The residue that stands out at this site is a lysine in a strand, with a valine on one side of it in the sequence and a serine on the other. It belongs to a helix-turn-helix transcriptional regulator from Bacteroidota, a member of a broad class of DNA-binding proteins that control transcription. Structures and outcomes here are all computed, and no binding has been measured in the lab.

Target sequence: MSAQLGNLEETILLLILILKDDDAYGVSIADAYLEKMNKTISIPAVHTVLKRLEDKGLVKSVLGDASPVRGGKRKRIYTVSKLGLSALNESKESRMMLWNMVPATSILK

That lysine is K60. Around it, the site offers more positive charge at K56 and K82, acids at E54 and D55, and a greasy patch that includes L83 and A87. The binder is a nanobody, whose three variable loops, CDR1 to CDR3, usually do most of the gripping. Its residues are numbered straight along the chain.

Starting nanobody: QVQLQESGGGLVQAGSSLRLACAATGSTSGIVNIGWYRQAPGKQRGMVAIIGSGGSTYYADSVKGRFTISRDNAKNTVYLQMNSLKPEDTATYYCHADSSTRRGRRGSFPDYWGQGTQVTVSS

The starting design has no reliable predicted placement on the target, so its contacts can't be read. In each step below, mutations are made to the template, the best design so far.

The first step is S99V, in CDR3. It is far superior to the starting design by the score and becomes the template. The model now gives a readable placement, in which V99 only grazes the target's K60 and S61. Valine is greasier than serine, but so slight a contact doesn't explain so large a gain.

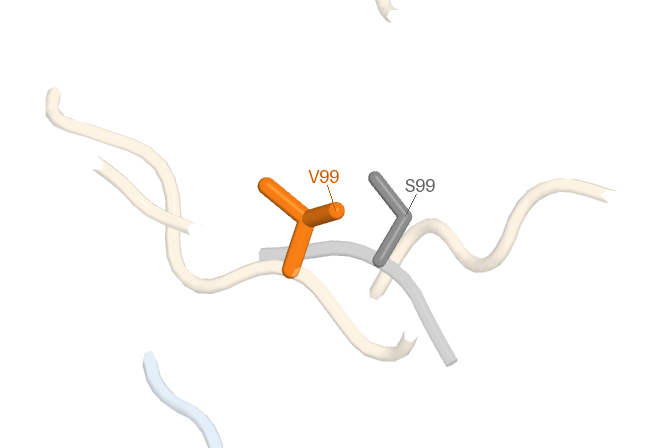
S99V in close-up, old side chain gray and new one orange; the target's residues, blue in these views, are too far away to be drawn. Throughout, dashed lines are the polar contacts of just the one model drawn; a bond that most other predictions lack is treated as absent in the text.

Next come N33F in CDR1 with T101V and F109Y in CDR3. Together they underperform the template badly in silico, and it stays. In the template, N33 hydrogen-bonds to the backbone of the target's G57 and rests on L83, T101 pairs backbone to backbone with S61 and L63, and F109 lies across K60, S61, V62, I77, Y78 and T79. The variant has no dependable placement. Tyrosine's extra hydroxyl may suit F109's largely greasy surroundings poorly, but the three effects can't be separated.

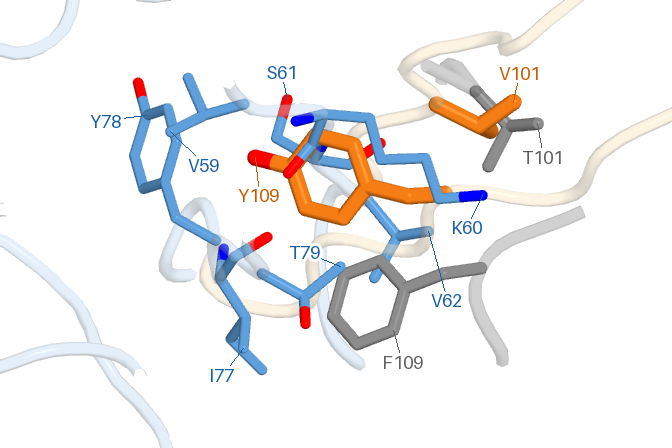
F109Y and T101V, laid onto the earlier pose, near the target's K60, S61, V62 and Y78.

S56A, in CDR2, is tested alone. It is inferior by the score, and the template is kept. S56 has a slight contact with the target's K56, which A56 loses. Elsewhere, the binder's K64 comes away from M1, while R102 gains a backbone pairing with L63. Losing a polar hydroxyl beside a lysine may cost a little in this pose.

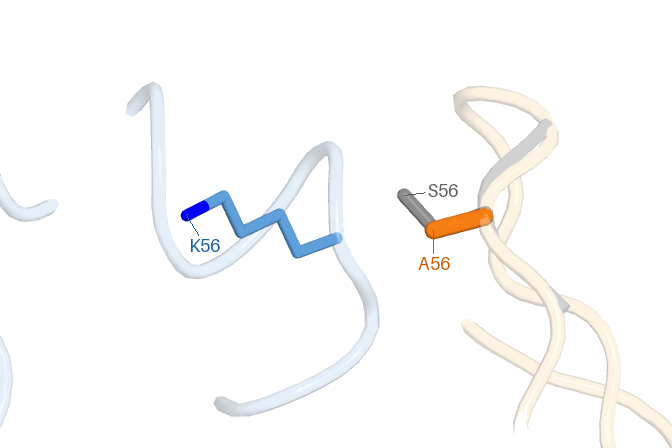
S56A beside the target's K56.

G52V in CDR2 is paired with R103E in CDR3. The two roughly match the template in silico, so it remains. V52 sits more firmly against the target's K56 and G57 than G52 did. R103 has its positive charge near that of R74, and E103 removes the clash but makes only a faint contact with L63 and R74. Meanwhile G54 loses its backbone pairing with D55, and S100 its hydrogen bond to E54. Gains and losses may simply cancel.

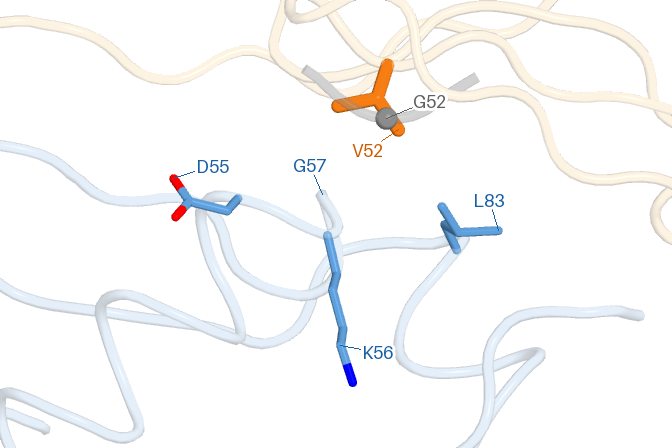
G52V near the target's D55, K56 and G57.

Now V32L in CDR1 joins G104N in CDR3. The pair is predicted to destabilize the complex, and the template holds. V32 sits against the target's E54 and G57, whereas L32 moves to K60, and G104's light contacts near L63 vanish in N104. The whole pose shifts, costing N33 its hydrogen bond to G57, though T57 picks up hydrogen bonds with M1. The larger leucine may not fit where valine did, but G104N could equally be responsible.

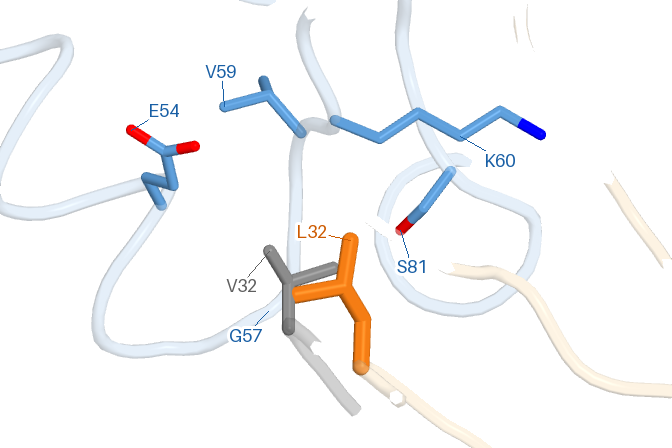
V32L near the target's E54, G57 and K60.

Y58F in CDR2 goes in with S100Q and F109Y in CDR3. The trio is far inferior by the score and is dropped. In the template, Y58 touches the target's A3 and L83 and hydrogen-bonds to the backbone of K56. S100 hydrogen-bonds to E54 and to the backbone of S61, and F109 covers the strands. None of this survives in a trustworthy placement. Glutamine's longer side chain may be too big for the spot serine fills, though no single mutation can be blamed.

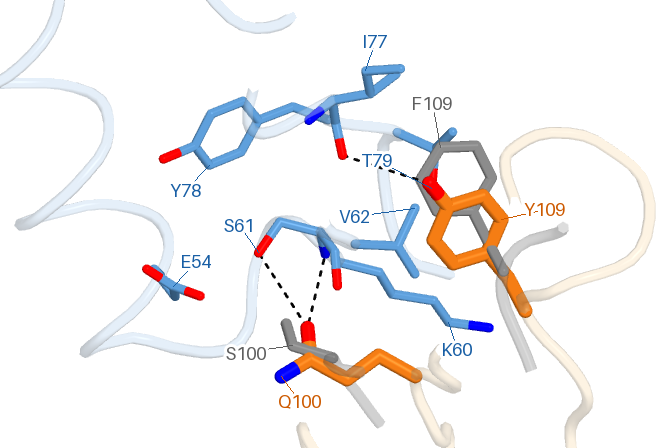
F109Y and S100Q near the target's E54, K60, S61 and V62.

D98K reverses a charge in CDR3, with nothing else altered. It is predicted to destabilize the complex strongly, so the template stands. D98 forms a salt bridge with the target's K60, hydrogen-bonds to the backbone of K82 and touches S81. K98 leaves no reliable placement. The likely reason is plain: a lysine here would face other lysines and repel them.

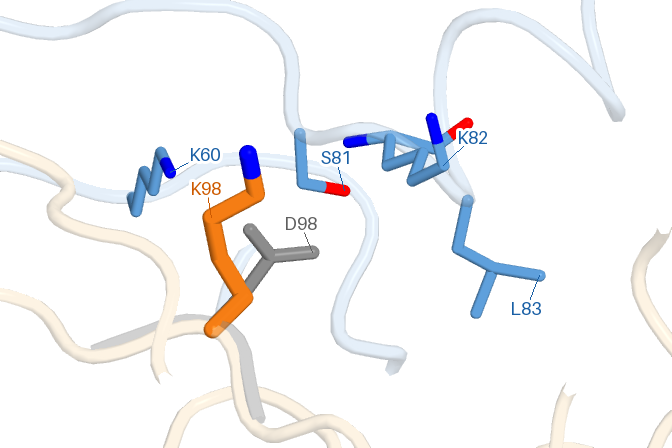
D98K, laid onto the earlier pose, beside the target's K60, S81 and K82.

V32N in CDR1, S53H in CDR2 and R106K in CDR3 are combined. They fall far short of the template in silico and are not carried forward. V32 rests on the target's E54 and G57, S53 brushes E54 and D55, and R106 hydrogen-bonds to the backbone of D21. The variant's placement can't be trusted, so the new contacts are unknown. Polar asparagine may be a poor stand-in for V32's small, greasy side chain, but its partners may matter as much.

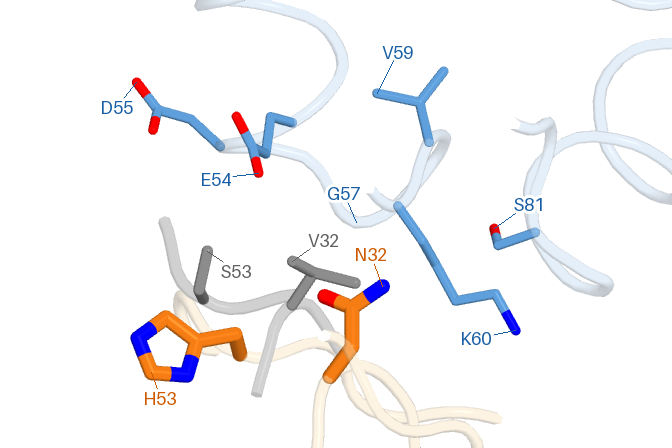
V32N and S53H near the target's E54, D55 and G57.

R103H, in CDR3, is made by itself. By the score it is about level with the template, which is kept. R103 has its charge near the like charge of the target's R74, while H103 only skims L63. Easing that repulsion may help a little, but histidine adds hardly any contact of its own.

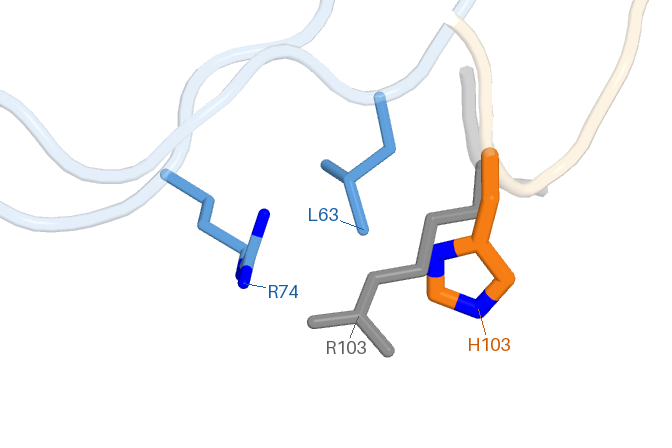
R103H near the target's L63 and R74.

D98P, S100V and G104A all fall in CDR3. As a set they are predicted to destabilize the complex strongly, and the template is unchanged. D98 brings its salt bridge to the target's K60, S100 its hydrogen bonds to E54 and S61, and G104 a light touch around L63, G64 and D65. With the mutations, no credible placement remains. Proline carries no charge to answer K60, which may be part of the trouble, though the step doesn't isolate it.

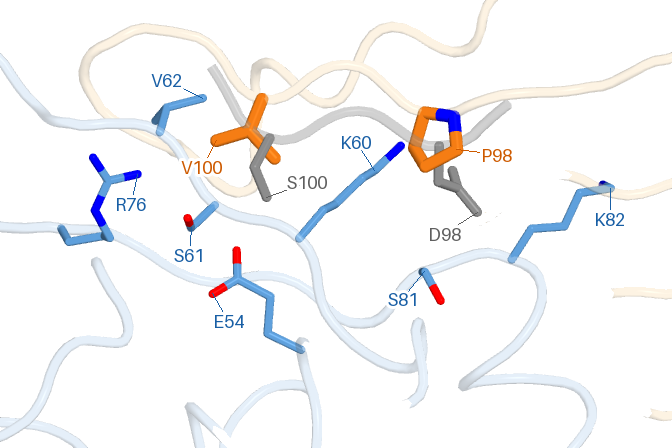
D98P and S100V, laid onto the earlier pose, near the target's E54, K60, S61 and K82.

T57Q in CDR2 is now added together with R103H. The pair outperforms the template in silico and replaces it. T57 has no steady contact with the target, while Q57 reaches S2 lightly. H103 again skims L63. Since R103H alone changed little, T57Q probably matters here, perhaps through its longer polar side chain, but it is never tested without its partner.

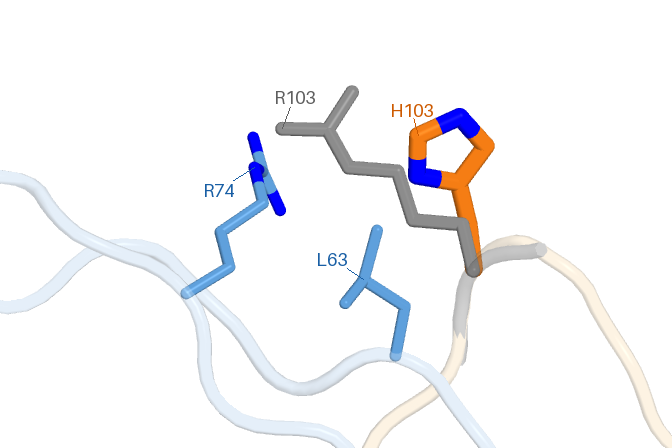
R103H near the target's L63 and R74.

I50L and Y58W both change CDR2. Together they are inferior by the score, so the template stays. L50 keeps I50's contact with the target's L83. W58 still meets A3 and L83 and adds L58 and A87, but gives up M1 and the hydrogen bond to the backbone of K56. Elsewhere, the binder's D111 gains a salt bridge with K82, and P110 loses a backbone hydrogen bond to K60. Tryptophan may be too bulky here, though I50L could contribute.

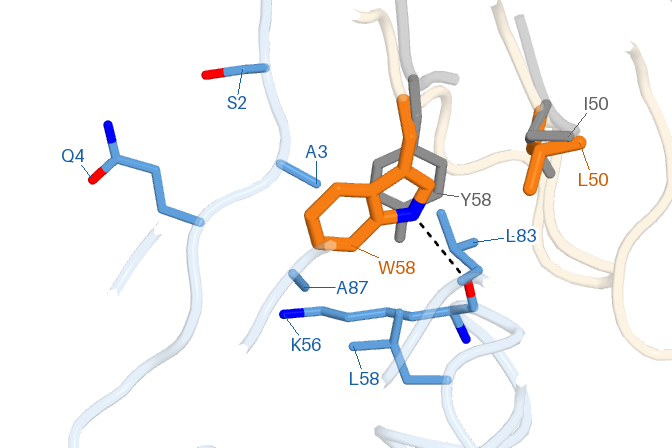
Y58W and I50L near the target's A3, K56, L83 and A87.

N33A in CDR1 accompanies T101R in CDR3. The double mutant greatly underperforms the template in silico and is set aside. N33 hydrogen-bonds to the backbone of the target's G57 and rests on L83, and T101 pairs through its backbone with S61 and L63. Neither can be followed into a reliable placement. Alanine can't make N33's side-chain hydrogen bond, a plausible cost, but T101R may share the blame.

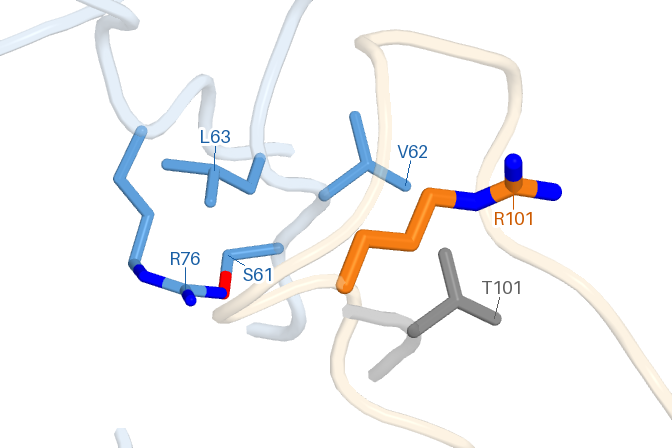
T101R, laid onto the earlier pose, near the target's S61, V62, L63 and R76.

N33R in CDR1 is combined with D98Y in CDR3. The combination is far inferior by the score, and the template remains. It puts at risk N33's contacts with the target's G57 and L83, along with D98's salt bridge to K60 and hydrogen bond to the backbone of K82. No sound placement is left. The pair removes a negative charge and adds a positive one near lysines, which probably hurts.

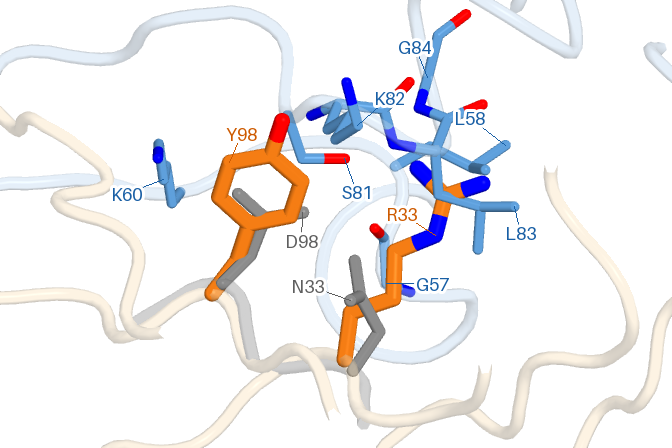
D98Y and N33R, laid onto the earlier pose, near the target's G57, K60, K82 and L83.

S56A and Y58I in CDR2 are made along with T101E in CDR3. This trio is predicted to stabilize the complex and becomes the template. A56 now meets the target's A3. I58 gives up Y58's hydrogen bond to K56 but spreads over A3, L83, S86, A87 and E90. E101 keeps its backbone pairing with S61, touches V62 and has a backbone hydrogen bond to R76. The pose shifts, so N33 also gains a hydrogen bond to S81, while F109 and P110 lose backbone hydrogen bonds to K60. Isoleucine's compact, greasy shape may suit the patch around L83, but the gain belongs to the trio.

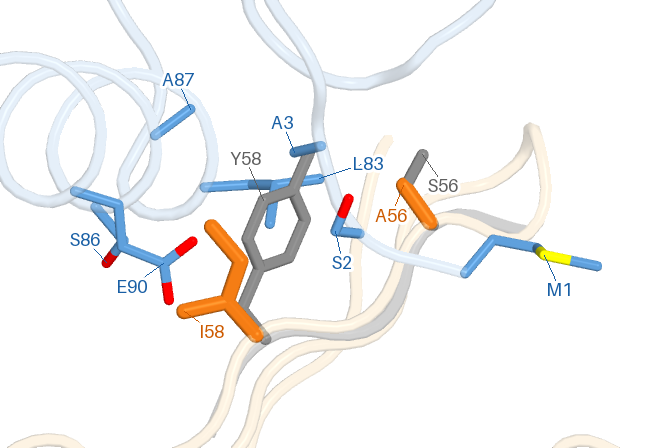
Y58I and S56A near the target's A3, L83, A87 and E90.

H96D, in CDR3, is tried alone. It is predicted to destabilize the complex, so the template is retained. H96 rests on the target's K82, and D96 stays there and adds a salt bridge. D98 and D111 gain salt bridges to K82 as well. On paper these are improvements, and the contacts don't explain the loss.

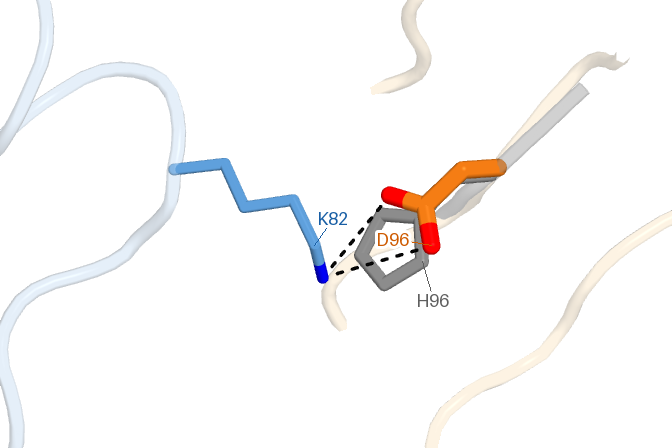
H96D beside the target's K82.

The overall best is therefore the design that gained S56A, Y58I and T101E, on top of S99V, T57Q and R103H. It ranks far above the starting nanobody, and its predicted interface is confident.

Best design: QVQLQESGGGLVQAGSSLRLACAATGSTSGIVNIGWYRQAPGKQRGMVAIIGSGGAQIYADSVKGRFTISRDNAKNTVYLQMNSLKPEDTATYYCHADVSERHGRRGSFPDYWGQGTQVTVSS

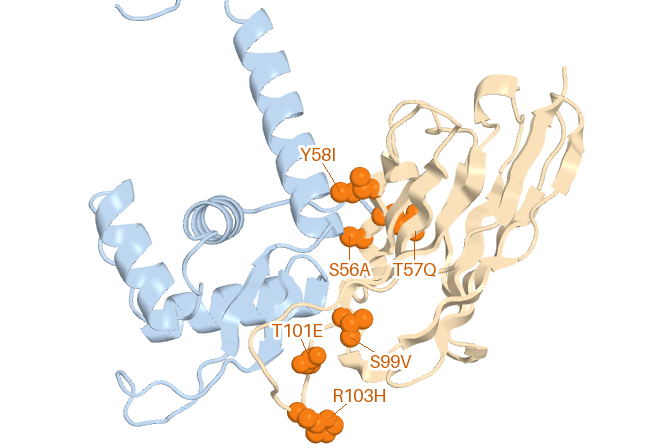
The whole complex, target pale blue and binder pale orange, with the side chains that differ from the start as orange spheres.

What does this target want from a binder? The predictions most clearly favor an acid at position 98, facing K60 and K82: lysine fails there alone, and proline and tyrosine fail in company. More negative charge is not automatically better, since H96D scores worse despite its new salt bridge.

At 33, they favor asparagine, which hydrogen-bonds to G57 and S81. Phenylalanine, alanine and arginine all do badly, though always with partners. With the same caution, they favor small serine at 100, near E54 and S61, phenylalanine at 109 across the strands, and valine at 32 by G57.

Position 58 faces the greasy patch of A3, L83 and A87, where isoleucine appears in a winning combination and phenylalanine and tryptophan in losing ones. At 101, glutamate shares in that same success, while valine and arginine sit in failures. Glutamine at 57 looks helpful near M1 and S2. Position 103 is tolerant, and alanine at 56 seems to depend on its surroundings, losing alone but winning in company.

The things to avoid, then, are positive charge facing K60 and K82, and bulky or polar replacements where a small or greasy side chain already fits.